# A minibinder against a Cryobacterium N-formylglutamate amidohydrolase

The starting design was a 66-residue minibinder with three strands and a helix, directed against N-formylglutamate amidohydrolase from Cryobacterium. All structures and binding effects described here were computed rather than observed.

Target sequence: MSAADEKLPMDYFTTYSARFTQLVDATLAVHGRAVIFDVHSYPEAELSDELSDELHGGGYRAPLCVGSEPFHASVDLLATVGGCFPDLDAQANAPFAGSYVPLKHYRSDARVSSVMLEIRRDVYLDEATVTRKPEGFAPLQVSLKRLVDQVRYG

Starting design: LVGATIRILINPTPPGSVVRIYVSIEDEDGNVTIKEFEAPDDEDDDEELAATLGQALEELLVAEDQ

The binder's first strand paired with a target strand, with Ile6, Ile8 and Ile10 making backbone hydrogen bonds to target Val39, Phe37 and Val35. Binder Leu9 rested against target Phe20, Leu23 and Val24, while the binder's helix laid Leu53 and Leu57 along the target helix bearing Leu144. Each mutant below was made from the running best.

## Mutant 1

For the Val2→Leu, Ala4→Glu, Leu53→Met mutant, the interface was predicted to bind worse than the starting design's. Binder position 2 made no steady contact, and position 4 still only grazed the target. Helical Met53 kept leucine's contacts with target Leu144 and Lys145, but binder Ile8 lost target Val148. Flexible methionine may have fitted less snugly, though it was not tested alone. The starting design was retained.

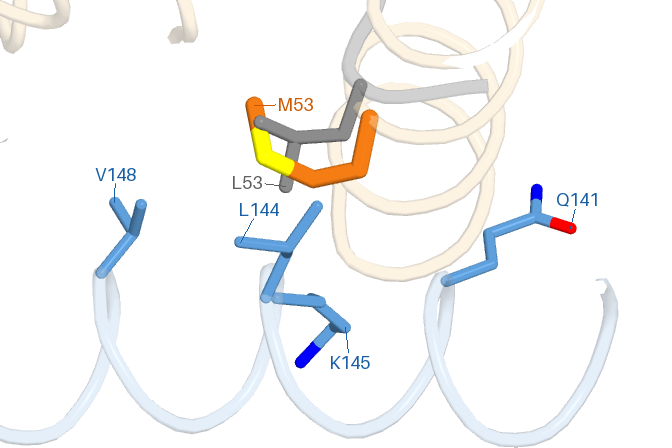
Leu53→Met beside target Leu144 and Lys145, with the old side chain gray, the new one orange and target residues blue. These views use one predicted model apiece and draw its polar contacts as dashes; the text follows the consensus of the predictions, so the two can differ.

## Mutant 2

Arg7→His, Tyr22→Leu and Ser24→Arg were predicted to improve affinity over the running best. On the first strand, His7 traded arginine's salt bridge with target Asp38 for hydrogen bonds to target Asp38 and Tyr16, while still lying against target Phe20 and Tyr100. On the second, Leu22 kept target Phe20 and Leu23, and both it and Arg24 newly reached target Tyr16. Enclosing that aromatic ring plausibly helped. All three substitutions were carried forward.

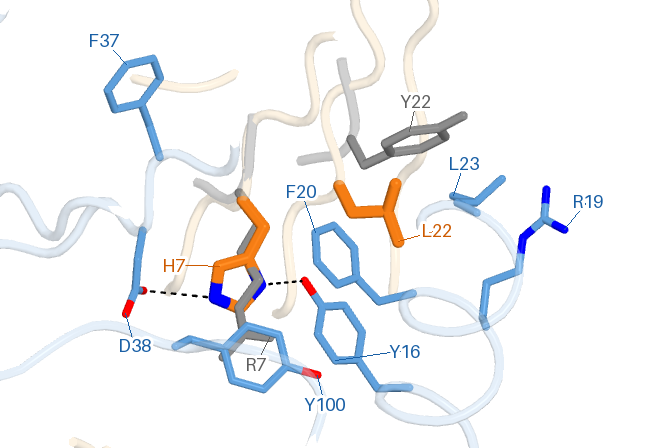
Arg7→His and Tyr22→Leu near target Tyr16, Phe20, Leu23 and Asp38.

## Mutant 3

For Ala39→Ile, binding was expected to be stronger than the running best's. This third-strand position went from no steady contact to merely brushing target Arg152, so the benefit was probably indirect. Isoleucine suits strands and may have steadied the nearby structure: binder Asp45 gained a salt bridge with target Arg152 and a hydrogen bond to target Tyr153. Ile39 was kept.

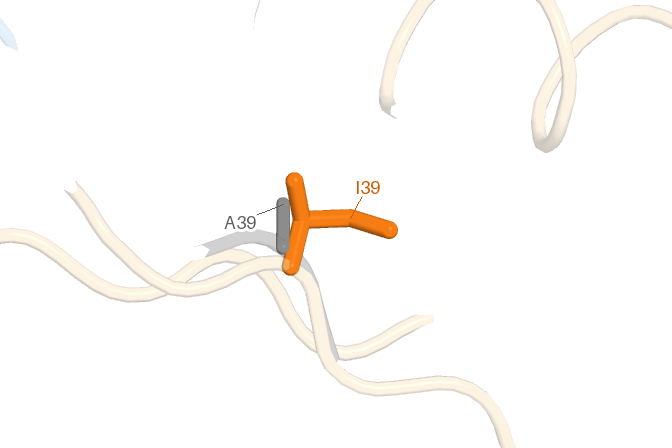
Ala39→Ile, with no target residue close enough to draw.

## Mutant 4

Together, Pro12→Phe, Gly30→Met, Leu60→Thr and Leu61→Val greatly destabilized the modelled complex. Phe12 touched the same target residues as proline, and Met30 touched none steadily. At the helix end, Thr60 replaced packing against target Tyr124 with a hydrogen bond, and Val61 lost target Arg132 while reaching target Leu125 and Thr131. Losing a loop-stiffening proline or two leucines could have been costly, but the effects were inseparable. None was kept.

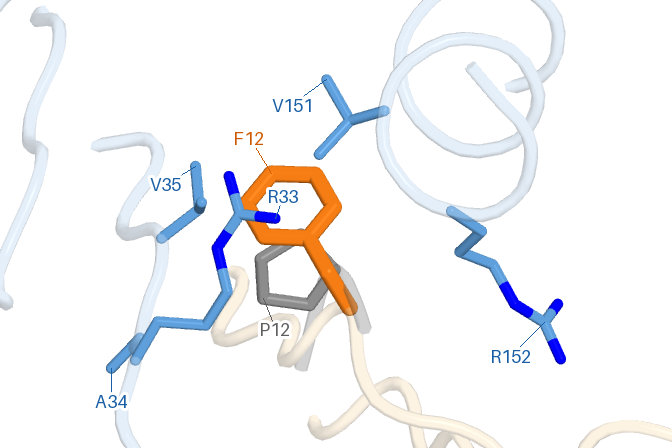
Pro12→Phe near target Arg33, Val35 and Val151.

## Mutant 5

With Thr5→Glu, Ile8→Leu, Val32→Met and Leu57→Pro, the target was predicted to be held far more weakly. No reliable pose emerged. Previously, binder Thr5 had hydrogen-bonded to target His40, Val32 had touched target Tyr12, and Ile8 and Leu57 had both met target Leu144. Proline disrupts helices, making Pro57 a natural suspect, although leucine also favors strands less than isoleucine does. The running best stood.

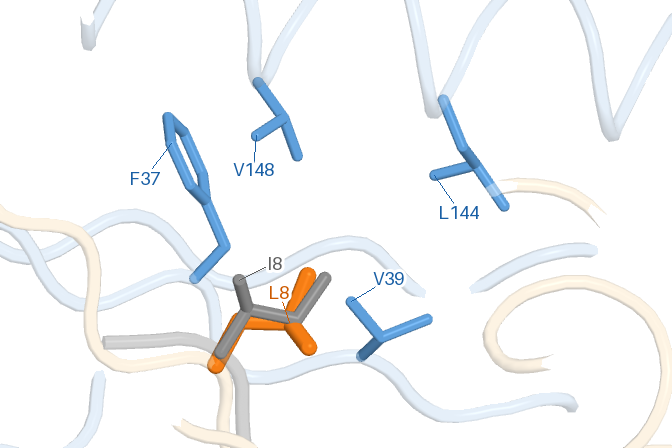
Ile8→Leu beside target Phe37, Val39, Leu144 and Val148.

## Mutant 6

Ala63→Glu neither appreciably raised nor lowered the predicted affinity. Neither side chain made steady target contact from this position in the binder's tail, so the added charge apparently found no partner. The substitution was not adopted.

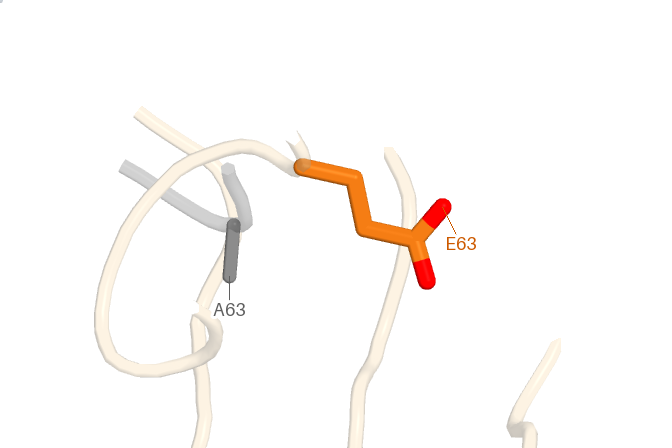
Ala63→Glu, with the old binder laid onto the new pose and no target residue close enough to draw.

## Mutant 7

The Thr13→Ala, Arg20→Phe, Ala50→Asn mutant was computed to bind much like the running best. Loop residue Ala13 preserved a backbone hydrogen bond to target His31, and strand residue Phe20 of the binder took over arginine's contact with target Leu23. Helical Asn50 added a hydrogen bond to target Gln141, but binder Asp41 lost its salt bridge with target Arg152. Gains and losses may have cancelled, and nothing was carried forward.

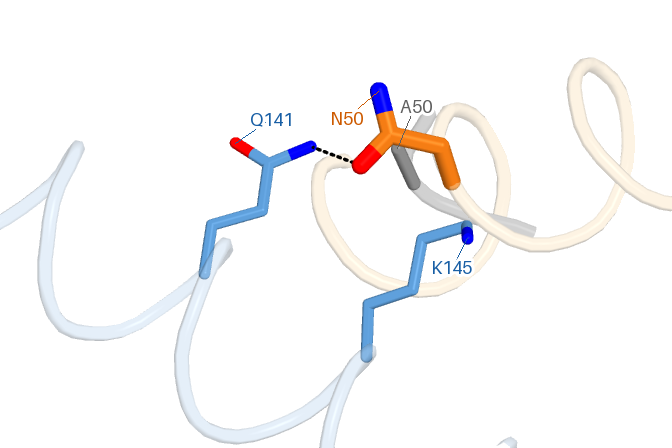
Ala50→Asn beside target Gln141 and Lys145.

## Mutant 8

Ile8→Tyr, Arg24→Met, Asp41→Ala and Leu60→Arg brought a steep decline in predicted affinity, leaving no trustworthy pose. Binder Ile8 had nestled among target Phe37, Leu144 and Val148, where tyrosine may have been too large and polar. The other substitutions disturbed residues that had met target Tyr16, Arg152 and Tyr124, respectively, so the cause remained uncertain. All were discarded.

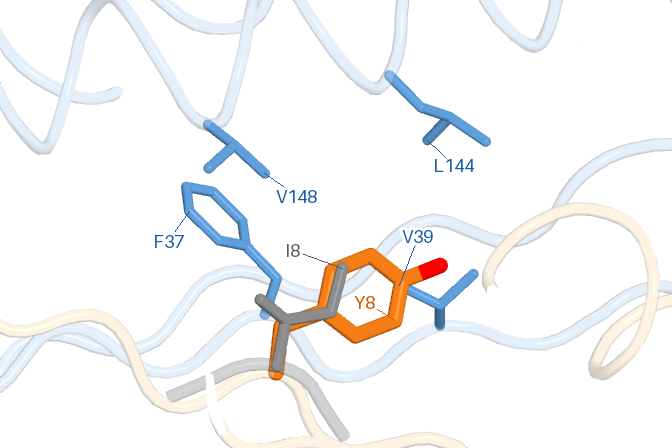
Ile8→Tyr beside target Phe37, Val39, Leu144 and Val148.

## Mutant 9

For Asn11→Ser, expected binding was on par with the running best's. The shorter loop residue gave up a hydrogen bond to target His31 but still lay against it, suggesting that this bond contributed little. Asn11 stayed.

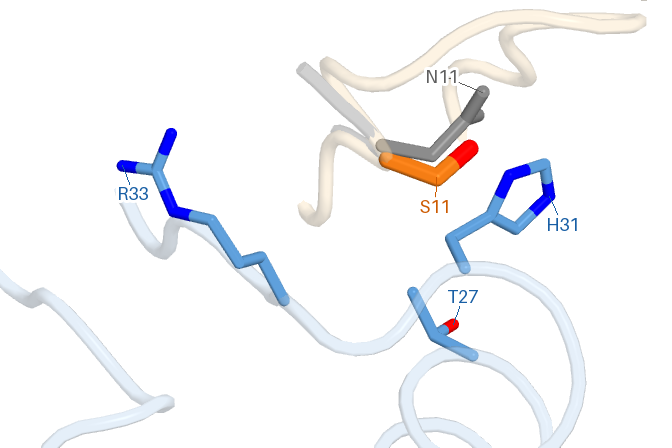
Asn11→Ser near target Thr27, His31 and Arg33.

## Mutant 10

Ile34→Thr, Ile39→Val and Leu53→Ala sharply destabilized the predicted complex. On the third strand, Thr34 retained target Tyr16 and Val39 still skimmed target Arg152. The clearest change was in the helix, where Leu53 had pressed against target Leu144 and Lys145 but alanine scarcely reached the target. Binder Ile8 also lost target Leu144, suggesting a loosened hydrophobic cluster. The mutant was dropped.

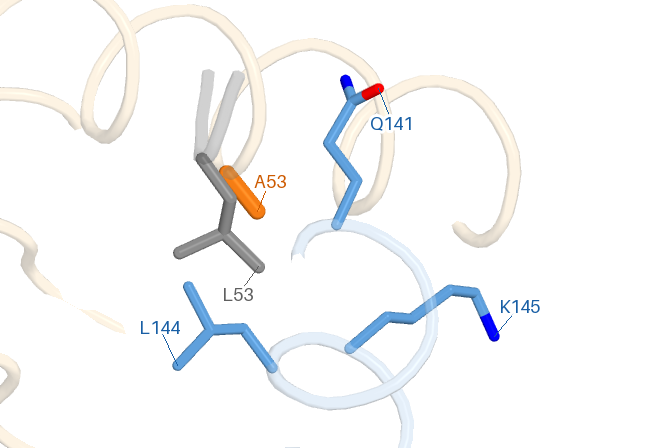
Leu53→Ala near target Gln141, Leu144 and Lys145.

## Mutant 11

With Arg20→Val, Ala50→Met, Leu60→Gln and Asp65→Asn, the modelled hold on the target was weaker. Binder Met50 added packing against target Gln141 and Val142, and Asn65 reached target Val130. However, Val20 and Gln60 largely withdrew from target Leu23 and Tyr124, respectively. The lost packing may have outweighed the additions. The running best was unchanged.

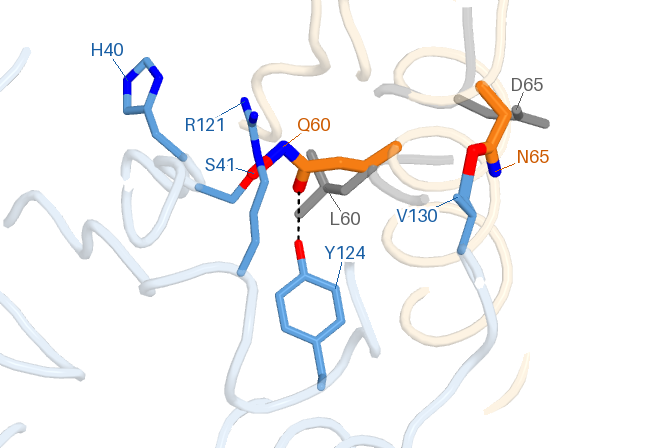
Leu60→Gln and Asp65→Asn near target Arg121, Tyr124 and Val130.

## Mutant 12

Leu9→Ser, Asp41→Leu, Asp45→Tyr and Glu64→Lys greatly lowered the predicted affinity. Small, polar Ser9 could not cover target Phe20, Leu23 and Val24 as leucine had. Both binder aspartates surrendered salt bridges with target Arg152, although Tyr45 hydrogen-bonded to it, and Lys64 forfeited the bridge with target Arg121. Lost burial and lost charge pairing could both have contributed. None was retained.

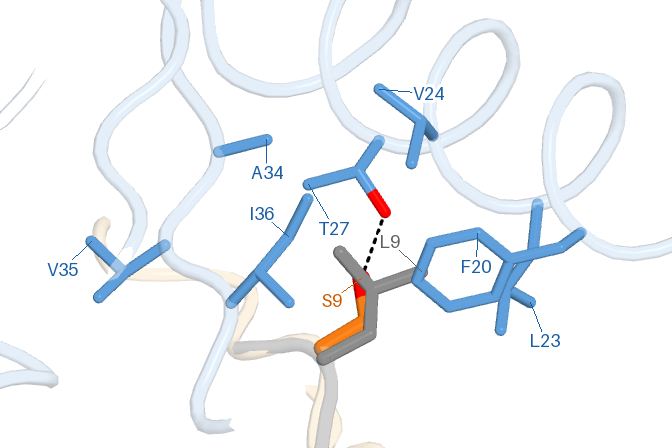
Leu9→Ser near target Phe20, Leu23, Val24 and Thr27.

## Mutant 13

The Ile8→Phe, Pro12→Glu, Arg24→Tyr mutant was predicted to bind far worse, and could not be placed with confidence. Binder Pro12 had lain against target Val35 and Val151, a poor setting for a charge, and Arg24 against target Tyr16. Phe8 lacked tyrosine's hydroxyl, hinting that shape mattered at this position, though the accompanying substitutions prevented a firm conclusion. The running best remained.

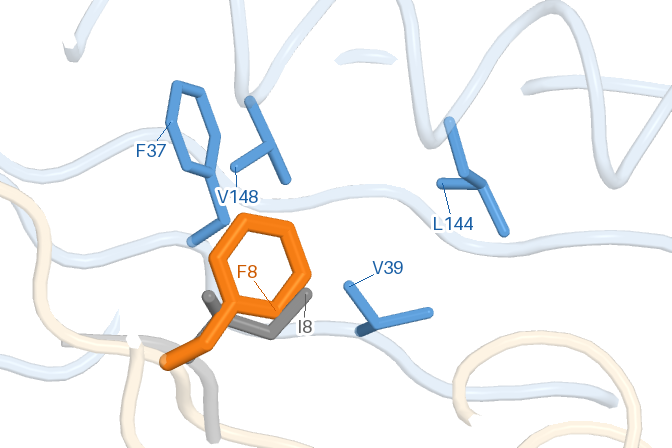
Ile8→Phe beside target Phe37, Val39, Leu144 and Val148.

## Mutant 14

Ala4→Arg, Asn11→Ser, Leu61→Glu and Ala63→Glu improved the computed affinity. Just beyond the helix, Glu61 kept leucine's contacts, reached target Leu125 and formed a salt bridge with target Arg132. Glu63 now touched target Val130, Ser11 stayed against target His31, and Arg4 remained peripheral. Because Ser11 and Glu63 had each been neutral alone, the new charge pair was a plausible, though unproven, explanation. All four were carried forward.

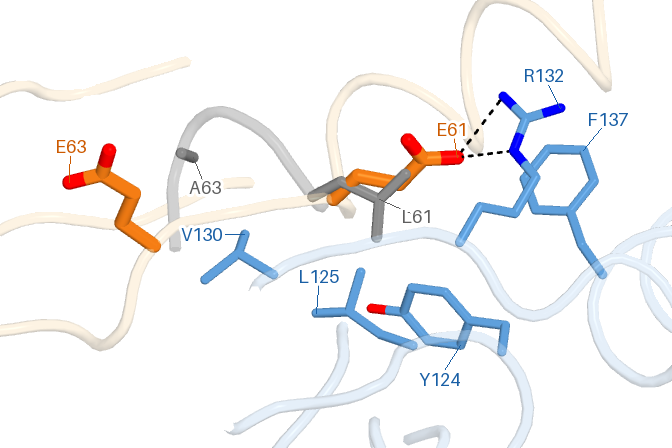
Leu61→Glu and Ala63→Glu near target Tyr124, Leu125, Val130 and Arg132.

## Mutant 15

For Pro15→Glu, Glu26→Thr and Ala50→Asn, binding was expected to exceed the running best's. Asn50 again added a hydrogen bond to target Gln141, while Thr26 had no steady contact. Position 15 shifted from grazing target His31 to grazing target Tyr153, and binder Ser11 and Thr13 gained hydrogen bonds to the backbone of target Arg33 and Arg152, respectively. Since Asn50 had also appeared in a neutral mutant, this loop rearrangement may have mattered. All three were kept.

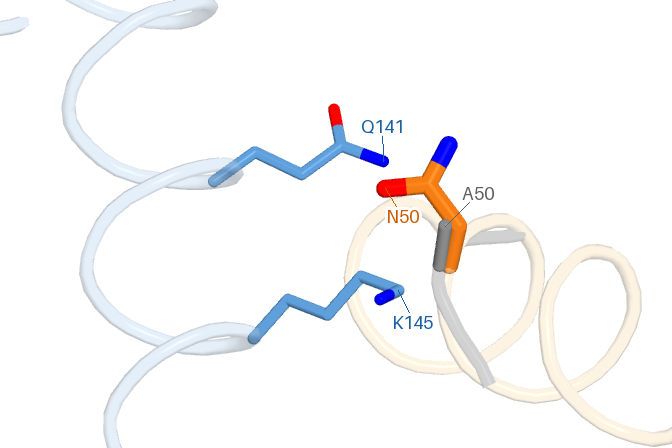
Ala50→Asn next to target Gln141 and Lys145.

## Mutant 16

Ile8→Pro, Leu57→Phe and Glu61→Asp severely destabilized the modelled complex, and no dependable pose was found. Proline lacks the backbone hydrogen used in strand pairing, which binder Ile8 had made with target Phe37. Phe57 may have crowded leucine's niche among target Phe137, Leu140 and Leu144, and shorter Asp61 may have missed target Arg132. None was adopted.

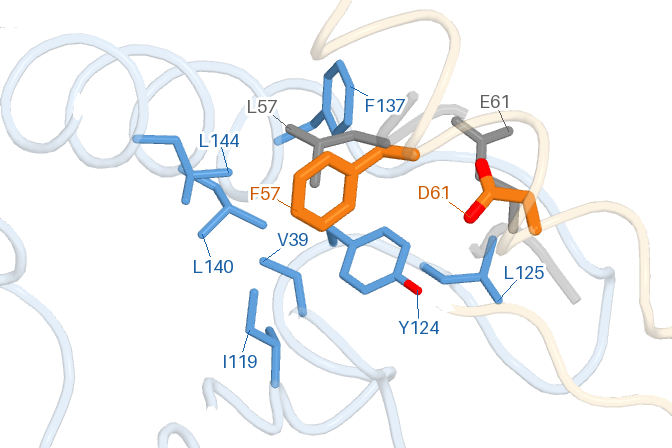
Leu57→Phe and Glu61→Asp near target Tyr124, Phe137, Leu140 and Leu144.

## What the target wants from a binder

Mutant 15 was the overall best, with a confidently modelled interface and far better predicted binding than the start.

Final design: LVGRTIHILISPTPEGSVVRILVRITDEDGNVTIKEFEIPDDEDDDEELNATLGQALEELEVEEDQ

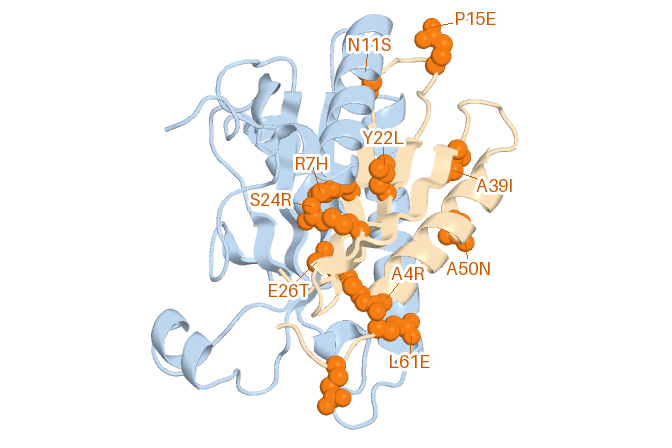
The final complex, with the target pale blue, the binder pale orange and side chains that differ from the start as orange spheres.

The predictions favored a binder strand paired with target residues 35–39 through Ile6, Ile8 and Ile10, with Leu9, Leu53 and Leu57 covering the neighboring hydrophobic surfaces. His7, Leu22 and Arg24 worked as a group around target Tyr16, and Ile39 helped with little direct contact. At the rim, the favored design placed acidic Asp45, Asp46 and Glu61 opposite target Arg152, Lys145 and Arg132, respectively, and Asn50 beside target Gln141.

The predictions argued against replacing binder Ile8 or Pro12, shrinking Leu9 or Leu53, exchanging Leu57 or Leu60, and stripping the acids that faced target arginines. These cautions all came from combined substitutions, so each remained an inference.